# Tuning a minibinder for fowlpox virus protein FPV248

The target was FPV248, an uncharacterized fowlpox virus protein: MEIKVESINNNFCKLSYEDIEIIMMKENEYINATRLCSSRGRDILDWMSKESSVELINELDRINRSCNDYYDYRGIVLNVVSDSETSELYVHRDLILHISHWISPLFSLKVVKFINSYIQDSYQLEYELIHKKSLMDQLKEIILLNDDNNM

The starting design was a 92-residue minibinder: NDSGTTRYFGYLVPDDDDDDDGIITQIAKVRLPGGTDVTLTITADLDDGDIVVDVDPDDPDIVITVDVTMERDPINPDAYLYRIVLTWRRRR

In silico complex, binder last:
Amino acid sequence: MEIKVESINNNFCKLSYEDIEIIMMKENEYINATRLCSSRGRDILDWMSKESSVELINELDRINRSCNDYYDYRGIVLNVVSDSETSELYVHRDLILHISHWISPLFSLKVVKFINSYIQDSYQLEYELIHKKSLMDQLKEIILLNDDNNM
Amino acid sequence: NDSGTTRYFGYLVPDDDDDDDGIITQIAKVRLPGGTDVTLTITADLDDGDIVVDVDPDDPDIVITVDVTMERDPINPDAYLYRIVLTWRRRR
């Protein structure tokens, strides 16, 4: 397990992997792109101004609006007002690799390793929850049988 | 080039230290099509449910009208959703 997860408060967490720190909204898993870029000496507004980035954001918005009413309400890029550590621009997680590659190819490789580790941890947790639920179902059956016998 | 509408979505989460008066102020920067940077001063009054956005474009020939709304997030009761619509044009 190479990722450290630290809750900042009820709404934000910090994910640490090697020398990368990512601040994430808990509700929607949007990523603080302002801090991601500034930690590497870049300005998120420079990336967002590129024609290719505008096309990406518009296409992602179109896809998400057709699949989920939630994204019609919130947008792909959010300006977050909170305390100084968690404020500024957050983006949909599907944009993170595009932003990271723009920062540098080497940085994007680290981000890919981070994402793969995060996904694998999520699968492992889901598997354990499914197994725990099945055990609880089995225990309920055993308890019911014992009640009939009245021990 | 000479005019447009740009929409920004926002999310506001009060800090525990944003205490007794319920007023939050933050400065944000956005970039319009055509490259003009705009400084936004966002002021939210959480007790009244009101939000005001003052704009300052870095090009004096750009005129901006602001429409802003805020409502409580139906999913996260500690948070607010806001939307800013900038209607901008170049002065003749």
């Amino acid at each position: 397990m190479e990722i450290k997860v630290e809750s900042i408060n009820n709404n934000f967490c910090k994910l640490s992997y090697e020398d990368i720190e990512i601040i994430m909204m808990k509700e929607n898993e949007y990523i603080n792109a302002t801090r991601l870029c500034s930690s590497r000496g870049r300005d998120i507004l420079d990336w967002m101004s590129k024609e290719s980035s505008v096309e990406l954001i518009n296409e992602l918005d179109r896809i998400n609006r057709s699949c989920n009413d939630y994204y019609d309400y919130r947008g792909i890029v959010l300006n977050v007002v909170s305390d100084s550590e968690t404020s500024e621009l957050y983006v949909h997680r599907d944009l993170i690799l595009h932003i990271s590659h723009w920062i540098s190819p080497l940085f994007s490789l680290k981000v890919v390793k981070f994402i793969n580790s995060y996904i694998q941890d999520s699968y492992q947790l889901e598997y354990e929850l499914i197994h725990k639920k099945s055990l609880m179902d089995q225990l309920k059956e055993i308890i019911l049988l014992n009640d009939d016998n009245n021990m | 080039n000479d005019s447009g509408t740009t929409r920004y979505f926002g999310y506001l989460v009060p800090d525990d230290d944003d205490d007794d008066d319920g007023i939050i102020t933050q400065i944000a920067k956005v970039r319009l099509p055509g490259g003009t940077d705009v400084t936004l001063t966002i002021t939210a009054d959480l007790d009244d449910g009101d939000i005001v956005v003052d704009v300052d474009p870095d090009d004096p020939d750009i005129v901006i009208t602001v429409d802003v709304t805020m409502e409580r997030d139906p999913i996260n009761p500690d948070a607010y959703l806001y939307r800013i619509v900038l209607t901008w044009r170049r002065r003749r």

The site centred on a target strand running from V77 to V81, which paired with the binder's first strand through backbone hydrogen bonds at N79 and V81. Around it, the target offered a patch formed by N9, N11, F12 and S82, the acidic loop residues E27 and D83, a stretch containing Y73 and R74, and a helix bearing L45, D46 and S49.

All structures and outcomes here are a model's predictions, and none was measured. Each round made several swaps in the parent, the best design up to that point.

1. F9Q, V13N, R31K and R83K together scored far below the starting design. In the parent, F9 and V13 on the pairing strand rested against target Y73 to G75 and N11 and F12, respectively, while R31 gripped the target helix and R83 reached target Y73. The variant could not be placed reliably, so the loss of nonpolar packing and arginine contacts is only a possible cause.

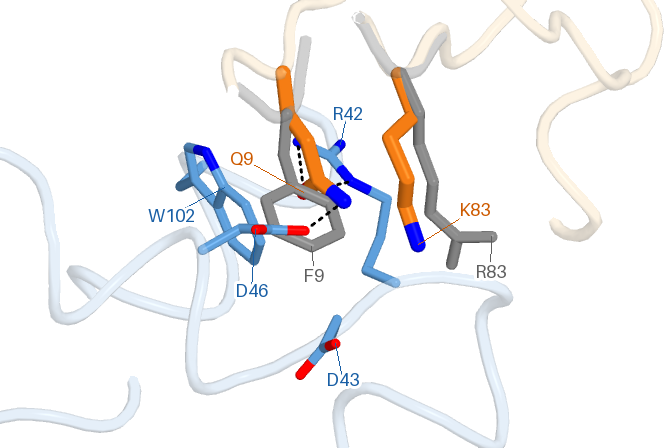
F9Q and R83K near target R42, D43, D46 and W102, with the old binder laid onto the new pose, old side chains gray, new ones orange and target residues blue. Throughout, dashed lines are the polar contacts of just the one model drawn; the text goes by what most predictions agree on, which may be fewer bonds.

2. With F9H, D15Y and R31Y, the binder was predicted to bind much more weakly. The swaps removed a loop charge close to target D83, but also the phenyl ring at position 9 and the salt bridge from R31 to target D46. No dependable complex emerged to show which change mattered.

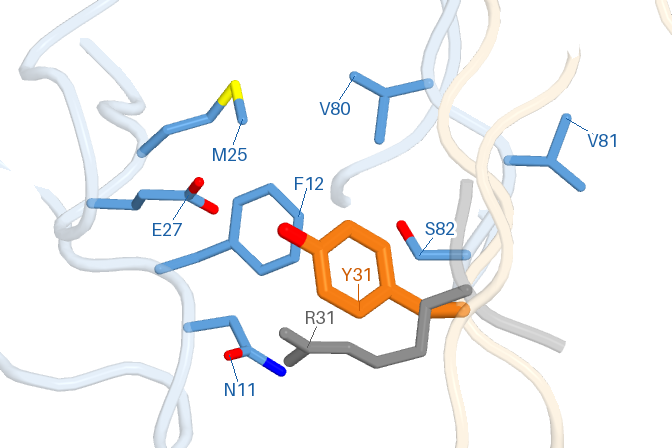
R31Y with target N11, F12, M25, E27 and V80 to S82, the old binder overlaid on the new pose.

3. G10F, V30M and D73Y came out far behind in the prediction. The parent's strand residues G10 and V30 had only grazed the target, at L78 and N79 and at L45, while its loop residue D73 formed a salt bridge with target R74. A large ring may not fit in place of the glycine, although the new binding mode was too uncertain to tell.

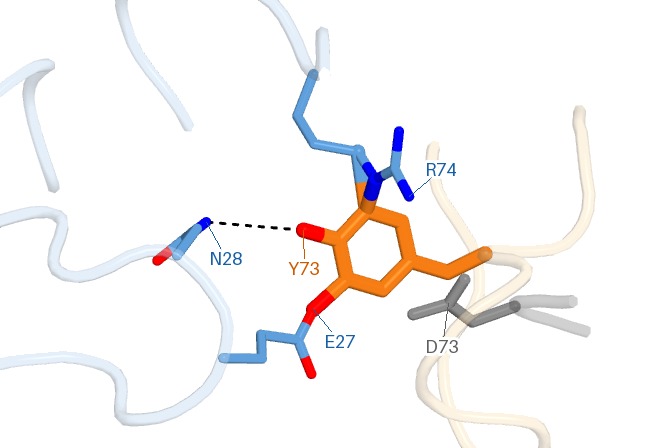
D73Y beside target E27, N28 and R74.

4. Y11K, D15S and Y82F were expected to reduce affinity. Some changes looked useful, as K11 formed a salt bridge with target E27 and S15 hydrogen-bonded to target D83. However, position 11 lost its packing on target M25, position 82 in the sixth strand lost its hydrogen bonds to target N79, and binder D73 let go of target R74. These losses may have outweighed the new polar contacts.

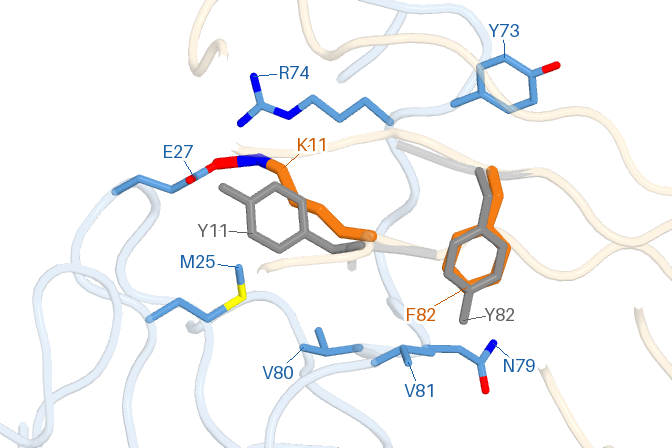
Y11K and Y82F among target M25, E27, Y73, R74 and N79 to V81.

5. F9Y, L12I and Q26T scored about level with the starting design, which remained the parent. Each new side chain did its predecessor's job: Y9 lay against target Y73 to G75, and I12 and T26 against target V81. Elsewhere, binder Y8 gained contacts while R31, Y82 and R83 lost some, perhaps an even trade.

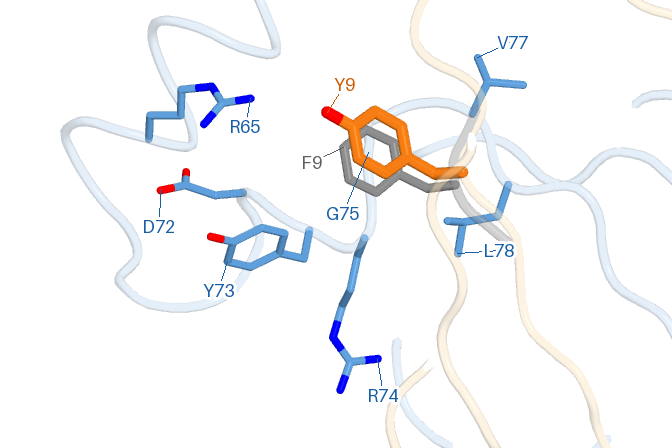
F9Y with target R65, D72 to G75, V77 and L78.

6. The design carrying F9Y, Y11I, D16L and D17A was predicted to bind more tightly, and became the parent. The loop aspartates had made no lasting contact, whereas L16 settled onto target N9, F12 and S82, and A17 onto S82. I11 gave up a hydrogen bond to target E27 but kept the strand pairing and touched target M25 and L78. Making the loop less acidic and more hydrophobic probably helped, since it could then cover the ring of target F12 and bring less negative charge near target D83.

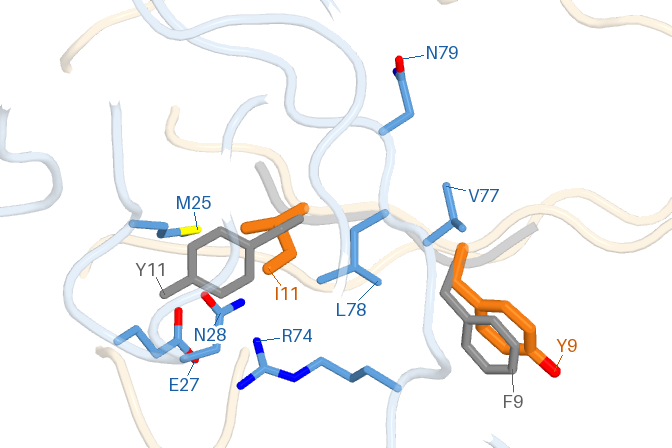
Y11I and F9Y alongside target M25, E27, R74, L78 and N79.

7. I11F, Q26F, D73H and Y82F scored far below the new parent. They removed side chains that had hydrogen-bonded to target N79 (Q26 and Y82) or paired with target R74 (D73), and put a ring where I11 had met target M25 and L78. Crowding beside the paired strands is conceivable, but the model found no convincing placement for the binder.

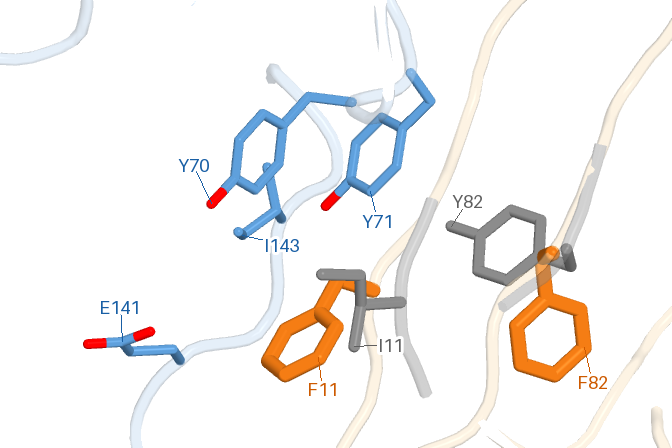
I11F and Y82F near target Y70, Y71, E141 and I143, with the old binder superimposed on the new pose.

8. V13Y, Q26T, V55P and Y82F came out ahead in the prediction and were all kept. Valine 13 had touched target F12 and S82, and the larger tyrosine also reached N11 and V80 with the backbone pairing intact. T26 and F82 stayed against target V81 but gave up hydrogen bonds to N79, and position 55 in the fourth strand remained off the interface. The broader coverage by Y13 is the likeliest source of the gain, though it was not tested alone.

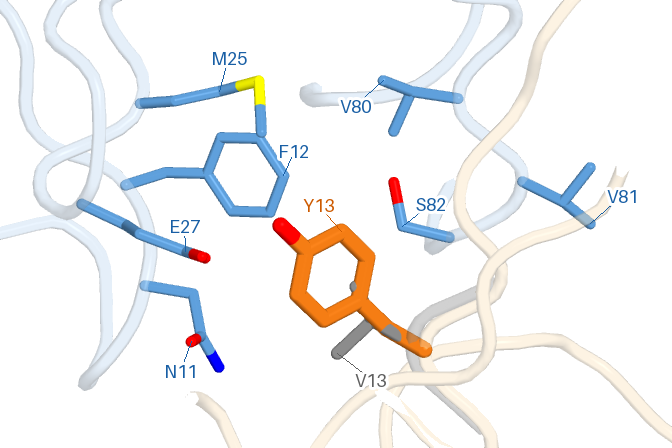
V13Y amid target N11, F12, M25, E27 and V80 to S82.

9. A28I, V30S and R83E were expected to enhance affinity slightly, and were carried forward. On the second strand, I28 packed against target N79, which alanine had hardly reached, while S30, like valine, only brushed target L45. E83 lost the arginine's contact with target Y73, and binder R31 regained a hydrogen bond to target S49. Better filling at position 28 may have tipped a close balance.

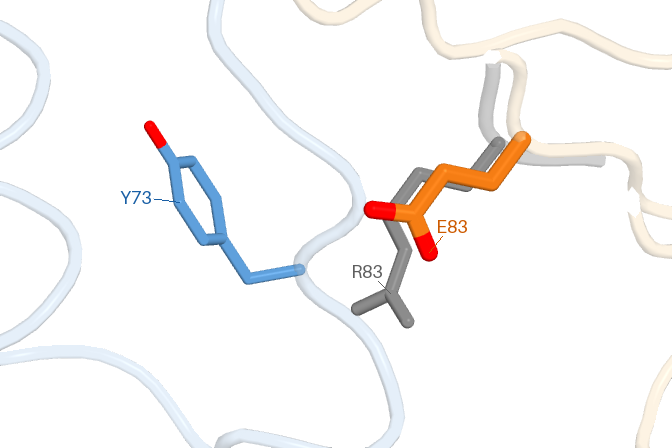
R83E and target Y73.

10. L12I, I28L, S30Y and F82I scored below the parent. I12 and L28 preserved the contacts with target V81 and N79, and Y30 added packing and a hydrogen bond at N79. However, I82 no longer reached target V81, and binder L81 shifted from target R74 to Y73. This suggests that position 82 benefits from the reach of an aromatic ring.

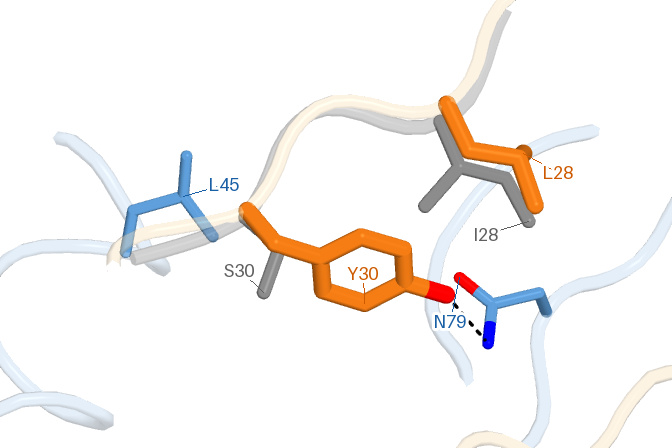
S30Y and I28L next to target L45 and N79.

11. Much weaker binding was predicted for I11Y, L16N, A17D and I28A. Y11 added packing on target M25, E27 and L78, but the binder's loop lost its hold on target N9, F12 and S82, with N16 turning to target D83 and D17 making no stable contact. A28 also fell short of packing on target N79. Losing the nonpolar loop contacts plausibly cost more than the tyrosine could repay.

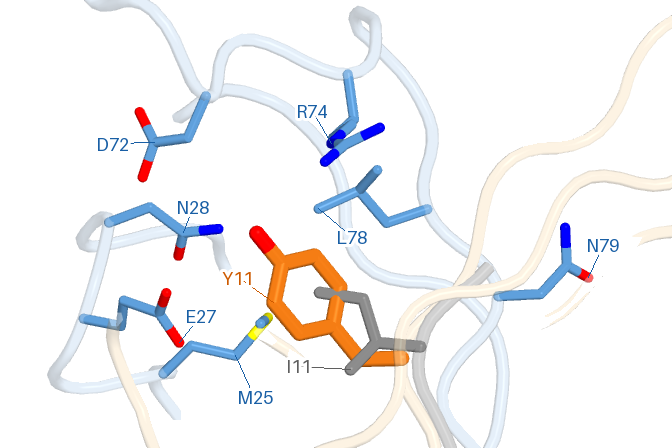
I11Y with target M25, E27, R74, L78 and N79.

12. Y13V, D19I, S30A and M70L came out behind in the prediction. Positions 19 and 70 had no steady target contact before or after, and position 30 still only skimmed target L45. V13 kept its backbone bond to target V81 but lost the tyrosine's packing on target N11, F12, V80 and S82, making the missing ring the most likely cause.

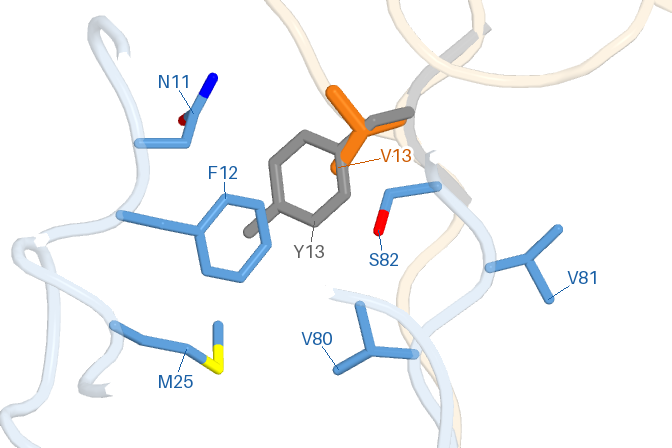
Y13V beside target N11, F12, M25 and V80 to S82.

13. I11Y, Y13V, A17D and F82Y, all returns to starting residues, were expected to reduce affinity sharply. Y11 and Y82 recovered hydrogen bonds to target E27 and N79. Meanwhile V13 shed the ring's packing around target F12, and D17 put a negative charge near target D83. Lost packing combined with charge repulsion could account for the drop.

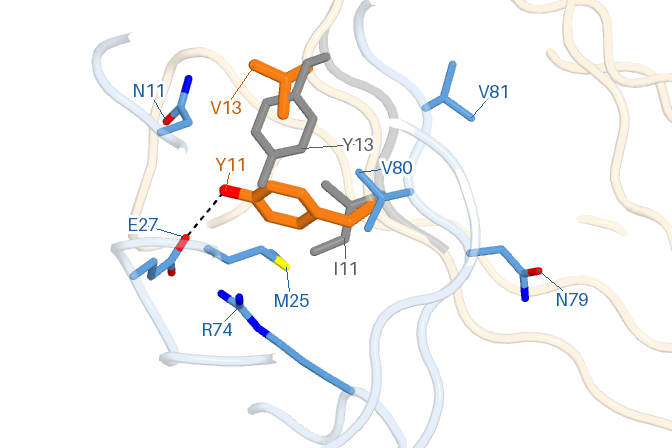
I11Y and Y13V among target N11, M25, E27, R74 and N79 to V81.

14. With D18H, T26I and R31N, the design was predicted to bind more weakly. Loop position 18 lost only a glancing contact with target S82, and I26 sat on target V81 as threonine had. The short, neutral N31 lost the arginine's salt bridge to target D46 and hydrogen bond to S49, and binder L16 slipped off target N9 and F12. Either loss could explain the result.

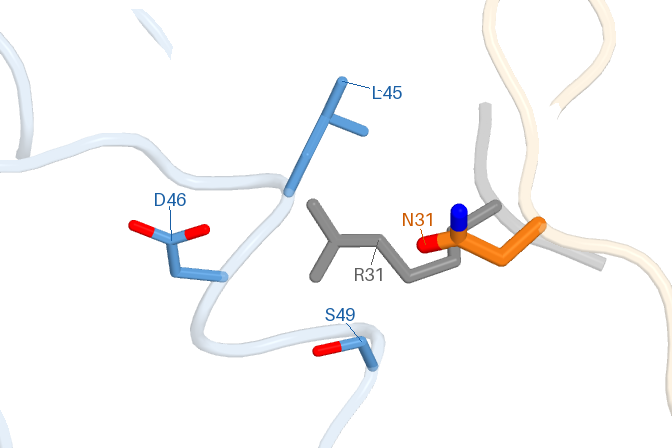
R31N with target L45, D46 and S49.

The best design came from round 9, combined the swaps of rounds 6, 8 and 9, and scored far above the start with a confidently predicted interface: NDSGTTRYYGILYPDLADDDDGIITTIIKSRLPGGTDVTLTITADLDDGDIVVDPDPDDPDIVITVDVTMERDPINPDAYLFEIVLTWRRRR

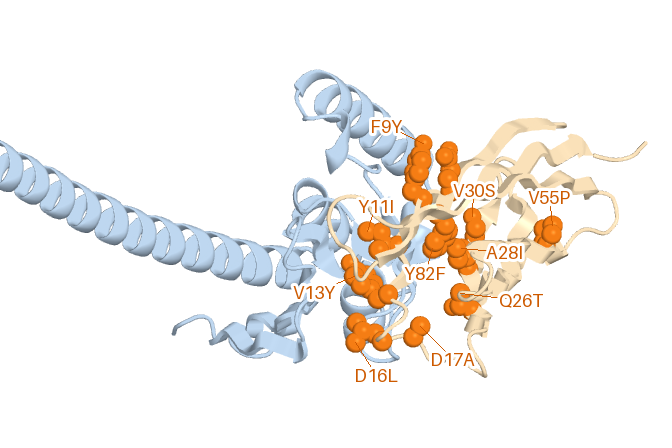
The final complex, with the target pale blue, the binder pale orange and side chains that differ from the start as orange spheres.

Against this target, the predictions favored a binder strand whose backbone at positions 9, 11 and 13 paired with target N79 and V81, surrounded by well-fitted side chains. Because swaps came in groups, the individual preferences are inferences. The best supported were a tyrosine at 13 and a leucine at 16 to cover the patch around target F12, a small neutral residue at 17, and an arginine at 31 to reach target D46. Phenylalanine or tyrosine suited position 9, and designs with isoleucine at 11 fared better than those with a ring there, although the contacts did not explain why. Binder L12, T26 and F82 covered target V81, and I28 filled the space beside target N79.

The predictions argued against acidic loop residues near target D83, smaller side chains at 13 or 82, polar ones at 16, and replacing R31. Designs that gained hydrogen bonds while giving up established packing repeatedly came out behind.